# Designing a minibinder for a methyl-accepting chemotaxis protein signaling domain

The target is a methyl-accepting chemotaxis protein (MCP) signaling domain protein from Betaproteobacteria.

Target sequence: MDDTSESRRQLAGRLFEAGGRPLSPDDPIFDVVFIARSVMREEQARMTQDLETLATSLAETLARESARLQAVANETRQLVETLAKTAERLEAAETARKQNGPAQVAQLLDGINKVFEEKVRAAVSAANAAPRTPPGVPPAA

Starting binder: MSKKEDKEWDKQLKKLAKGIKESADLAEELYEEAKENPAADDDILEVLKEPKESAKELLKKVNKLLNQ

Folding the sequences together gives this model.
């Protein structure tokens, strides 16, 4: 609602109908009213822009976190495969121990341990590969 | 038939069991962290659950070998 003679007459009528005193459209109170409305309109526009900026920043943060989690999931899938292979190697090691004795299989178990530890560390490293940006941090201007 | 060789086999099995347990604990921590992350969908959460379950089964097998 712009500051016009018609707007001032309408507002004066509304105030009179609400039980207020009769006001001239020339009354200086309307300067205060329309300045206050202009300030409120500017604040509403600023709040809308800030919310849109926040929503965009949040969407970008979620996209980066989703990509990081996908990398962790990929390394975790490889860990599951390694656990399955470790079960097979353990069965083979038990068979070899029964047939050939424990000395020949200790090196096999050490190898199994090293591969397993490597795959766990890869999954943890994928989880920690990128620093997180907290939501709501505005870009530097 | 050597007692030293049997002790080395048991030592390696205990090391494997400890590593599996520690790895399962780390996998659970990753899963619990991801549950709190709004970017984690159900497909990702299912994949992150798998190592704990697989490690639990493998740990049972290793413990059976230790107890003979």

Every structure here, and every gain, loss or tie, is a computational estimate rather than a measurement.

## The faces of the two binder helices

The first candidate makes I44V, V47A, P51F and K61L in the binder's second helix. I44 rests on target L69, V47 on A73, T76 and R77, and P51 on T76 and V80, while K61 touches L90 and pairs with E91. Should these changes be made, predicted recognition of the target stays about the same, so the starting design remains the incumbent. F51 spreads onto L79 and L83, but A47 loses R77 and L61 gives up the salt bridge; gains and losses may cancel.

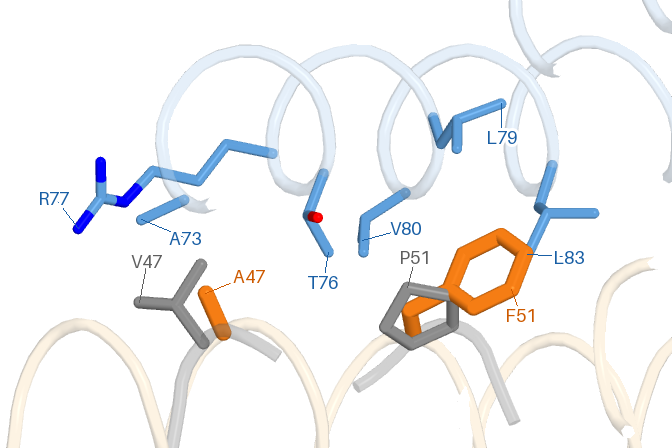
P51F and V47A beside target T76, R77, V80 and L83, with old side chains in gray, new ones in orange and target residues in blue. In every panel, a dashed line is a polar contact in that particular model; only those that persist from model to model count as bonds in the text.

Next is L30Y, where the binder's leucine only grazes target A127. If the binder undergoes this change, the complex is predicted to form about as readily, and leucine stays. The tyrosine does settle against A127, but an alanine probably offers too little surface to matter.

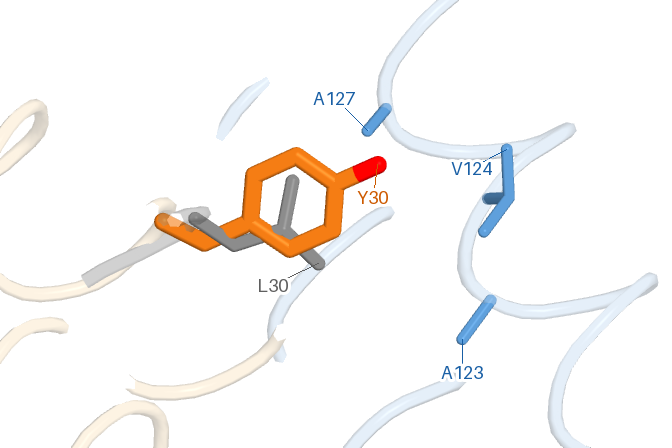
L30Y near target A123, V124 and A127.

W9A, S54F and L58F come together. Binder W9 lies across target A93, R97, V105 and L109; S54 touches L83, and L58 meets L83, T86 and A87. The trio renders the binder less potent in the prediction and is dropped. No reliable bound structure emerges, so I can only suspect the loss of the broad indole, crowding by the phenylalanines, or both.

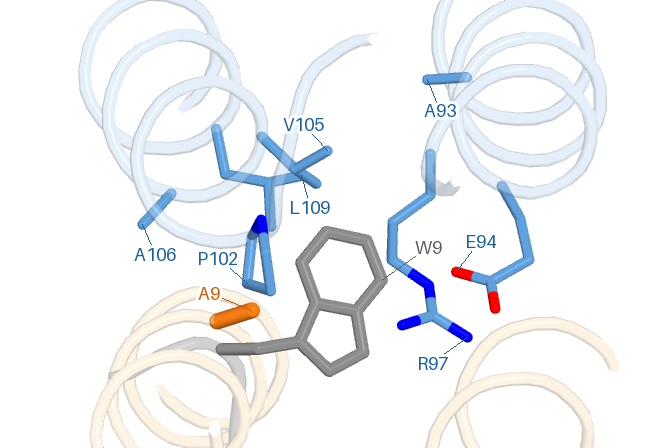
W9A among target A93, R97, V105 and L109.

The following candidate carries E5D, D6E, D10N and A55S. Binder E5 sits on target P102 and A103, D6 forms a salt bridge with R97, D10 has no stable partner, and A55 brushes L83. With these changes, recognition is expected to improve, and this becomes the incumbent. D5 keeps the same neighbors, E6 only skims R97 and P102, and N10 and S55 add no contact. The contacts don't explain the gain, and no single change can claim it.

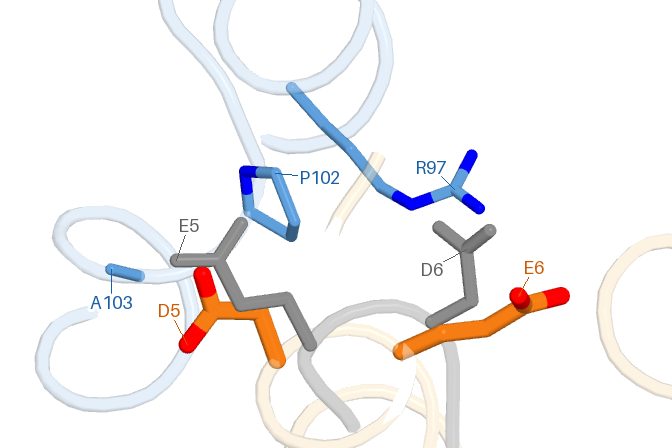
E5D and D6E beside target R97, P102 and A103.

## The middle of the interface

L48T replaces a binder leucine that leans on target T76. The complex is then predicted to form less readily, so the change is discarded. T48 holds no consistent contact, and binder E33 ends up near the like-charged target E65. The shorter, more polar threonine probably cannot span the gap between the helices.

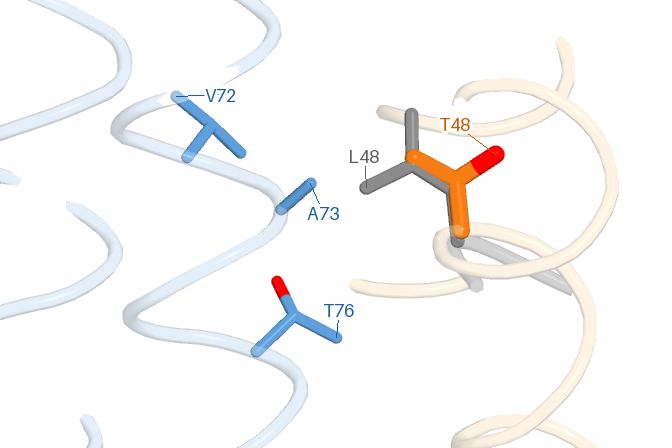
L48T facing target V72, A73 and T76.

Now take G19L, P51A and K61R. Binder G19 hardly reaches target F116, P51 lies on T76 and V80, and K61 by now only grazes L90 and E91. These changes make the binder more potent by the computed estimate, and all three enter the incumbent. L19 covers N113, F116 and E117, while A51 and R61 touch the target only lightly. Elsewhere, binder L26 gains A123 and L30 moves from V72 to A127. Filling the space beside F116 is an attractive explanation, though replacing a glycine and a proline could also steady both helices.

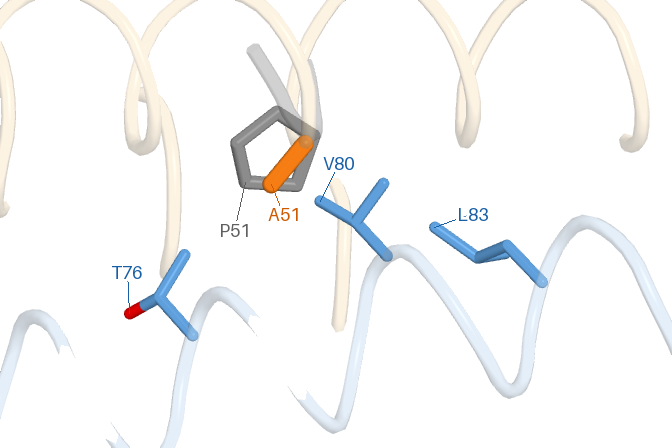
P51A near target T76, V80 and L83.

## The first helix and the target's L109–N113 patch

E8S, Q12H and L58H follow. Binder E8 rests on target A106, Q12 lies against L109 and D110 while hydrogen-bonding to N113, and L58 covers T86 and A87. Should these be made, modelled recognition deteriorates, and the incumbent stands. H12 keeps the backbone hydrogen bond with N113 but loses the other one, S8 nearly leaves A106, and H58 sets a polar ring against L83 and A87. Either histidine could be a poorer chemical match than the residue it replaces.

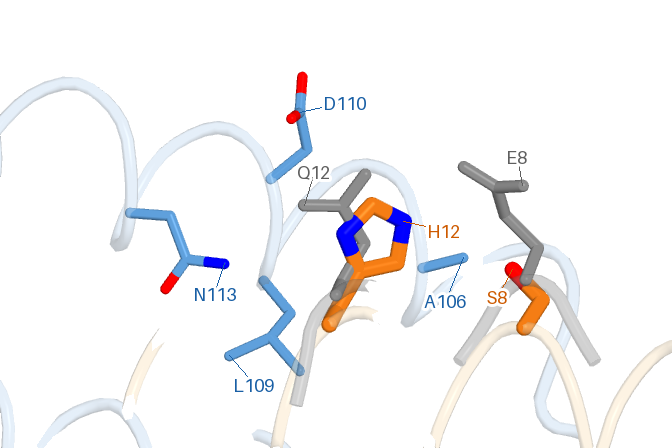
Q12H and E8S beside target A106, L109, D110 and N113.

Another candidate combines Q12R, L30H, E50D and V62I. Besides Q12 at target N113, this involves binder L30 on A127, E50 on V80, and V62 at the edge of L90. The complex is predicted to form far less readily, and the set is rejected. R12 gains a salt bridge to D110 and a hydrogen bond to the A106 backbone, yet keeps only the backbone bond with N113. H30 shifts to V72, D50 withdraws from V80, and I62 meets L90. The new bonds apparently cannot offset what the combination costs.

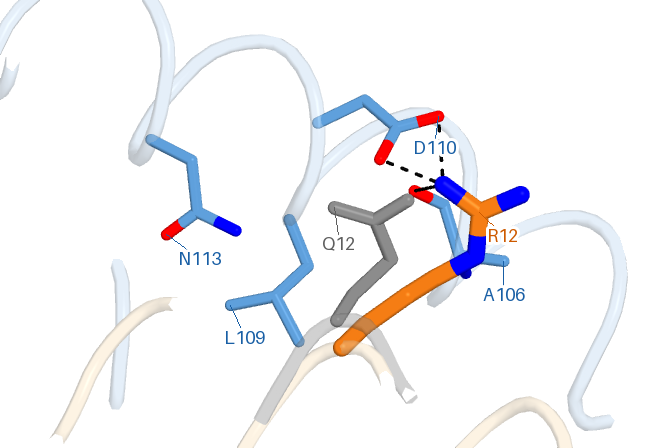
Q12R among target A106, L109, D110 and N113.

## Along the flanks

Consider E6D, L26A, E50D and R61L. Binder E6 skims target P102, L26 sits on A123 and V124, E50 touches V80, and R61 brushes L90 and E91. Together the changes render the binder less potent in the model and are not kept. D6 recovers the R97 salt bridge, D50 holds V80, and L61 meets A87 and L90. However, A26 scarcely reaches V124, and binder L48 loses T76. Lost hydrophobic contact is a plausible cause.

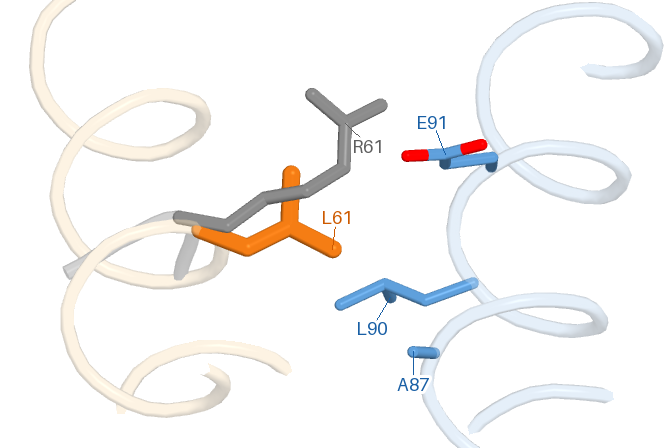
R61L beside target A87, L90 and E91.

Then come E8Y, L13K, V47N and R61E. Binder E8 contacts target A106, L13 lies on L109, V47 spans A73, T76 and R77, and R61 is loosely beside L90 and E91. With this set, predicted recognition deteriorates sharply, leaving the incumbent in place. The complex cannot be modelled with confidence. Two hydrophobic contact residues turn charged or polar, and a glutamate arrives near target E91; any of these might contribute.

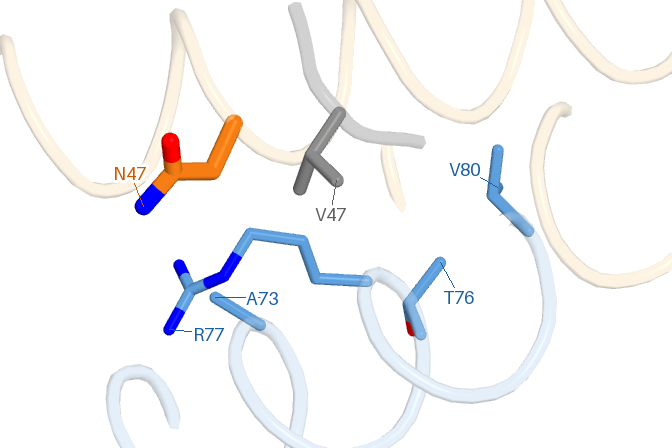
V47N near target A73, T76, R77 and V80.

W9F, S55A and Q68I alter the binder tryptophan spanning target A93, R97, V105 and L109, along with light contacts to L83 and E94, respectively. If the binder undergoes these changes, the complex is expected to form less readily, and they are set aside. F9 retains most partners but trades A93 for P102, A55 closes onto L83, and I68 grazes R97. The smaller ring may fit less well than the indole, although it is not tested alone.

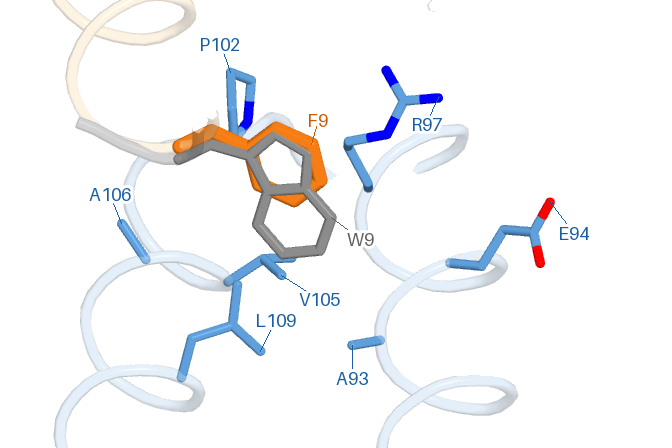
W9F among target A93, R97, P102, V105 and L109.

The next set is D5E, Q12E, L13R and S55N. Binder D5 rests on target P102 and A103, Q12 bonds to N113, L13 lies on L109, and S55 just reaches L83. It leaves the binder far less potent by prediction and is abandoned. There is no trustworthy bound structure to inspect. E12 would place an acid beside target D110, and R13, like the earlier lysine, would bring charge to a hydrophobic contact.

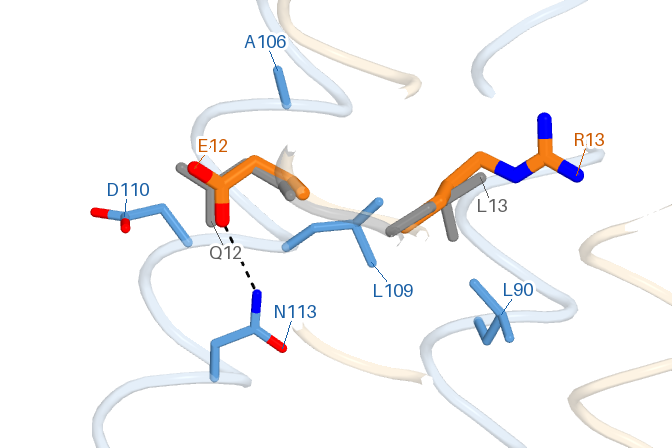
Q12E and L13R near target L90, L109, D110 and N113.

E8D, R61G and Q68E affect binder E8 on target A106, R61 at the fringe of L90 and E91, and Q68 at the fringe of E94. Should they be made, computed recognition continues essentially unaltered, and the incumbent is retained. D8 loosens from A106, G61 has no lasting contact, and E68 sits near the like-charged E94. That all this is tolerated suggests these positions contribute little.

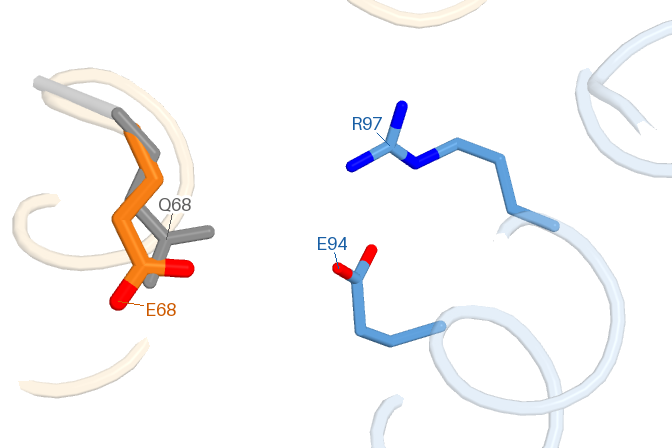
Q68E beside target E94 and R97.

## The second helix and the target's V72–L83 stretch

L48F returns to the binder leucine against target T76. With this one change, the complex is predicted to form more readily, giving a new incumbent. F48 covers V72 and A73 as well as T76. Binder L30 shifts from A127 to V72, and V47 releases A73. Threonine, leucine and phenylalanine now make a consistent series, suggesting that this site rewards greater hydrophobic reach.

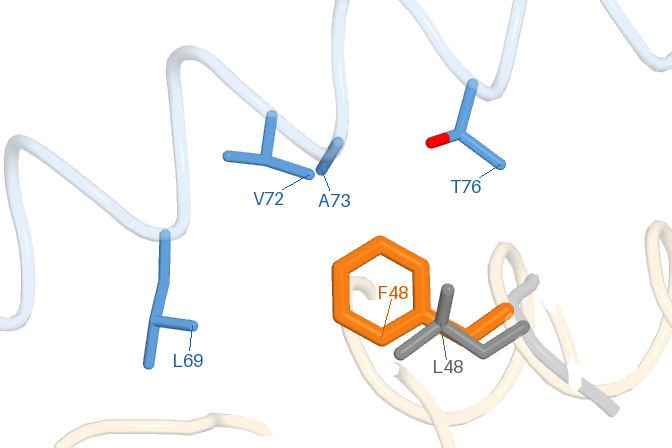
L48F against target V72, A73 and T76.

D5N, L13I, V47Y and L65P are tried together. Binder D5 touches target P102 and A103, L13 meets L109, V47 lies on T76 and R77, and L65 covers L90 and E94. The combination renders the binder much less potent in the prediction and is not adopted. I13 keeps L109, but N5 loses A103, Y47 holds only A73, and P65 leaves L90. Binder S23 also loses F116. Proline may disrupt the end of the helix, though the tyrosine could equally be a poor fit.

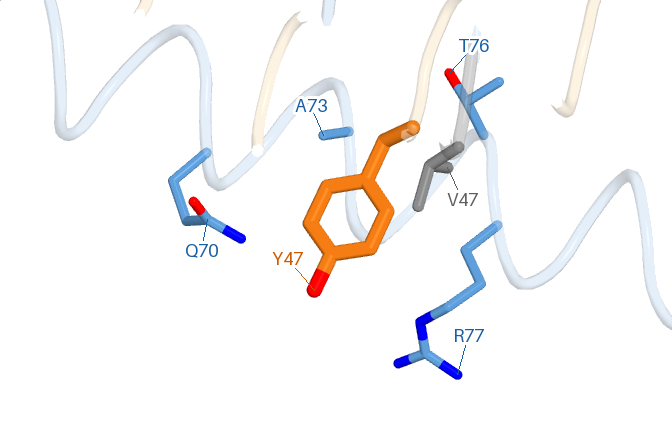
V47Y near target A73, T76 and R77.

S55Y enlarges a binder serine that only brushes target L83. Should it be made, recognition is predicted to deteriorate greatly, so serine stays. Y55 does contact L79 and L83, but binder S23 loses F116, E50 loses V80, and N37 loses its hydrogen bond to E65. The ring seems to act as a wedge, gaining local contact while disturbing the fit along the interface.

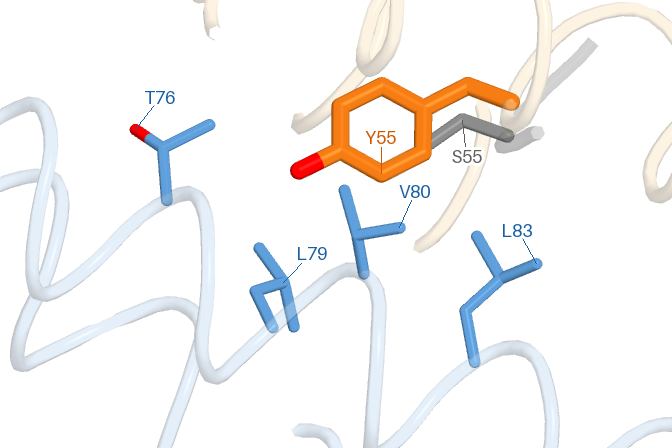
S55Y among target T76, L79, V80 and L83.

## What the target asks of a binder

The best design carries E5D, D6E, D10N, G19L, L48F, P51A, A55S and K61R. Its predicted binding is far better than that of the start, and its interface is modelled with confidence.

Final binder: MSKKDEKEWNKQLKKLAKLIKESADLAEELYEEAKENPAADDDILEVFKEAKESSKELLKRVNKLLNQ

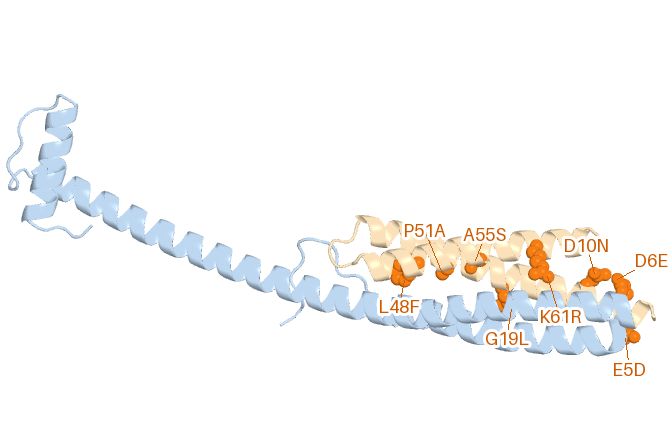
The final complex, with the target pale blue, the binder pale orange and side chains that differ from the start as orange spheres.

The predictions favor two helices laying hydrophobic side chains along the target. The clearest evidence comes from single changes: binder position 48 prefers phenylalanine over target V72, A73 and T76, while position 55, beside L83, does well with a small residue and badly with tyrosine.

The remaining preferences are inferred from combined changes. On the binder's first helix, they are tryptophan at 9 between target A93 and L109, glutamine at 12 bonding to N113, and leucines at 13, 19 and 26, against L109, F116 and V124 respectively. On the second, they are a compact nonpolar residue at 47 and leucines at 58 and 65, along target T86 to E94. Binder positions 8, 61 and 68 look more permissive.

The models argue against charge at binder position 13, a short polar residue at 48, bulk at 55 and probably proline at 65. An added salt bridge or aromatic contact does not by itself improve predicted binding if the rest of the interface loses its fit.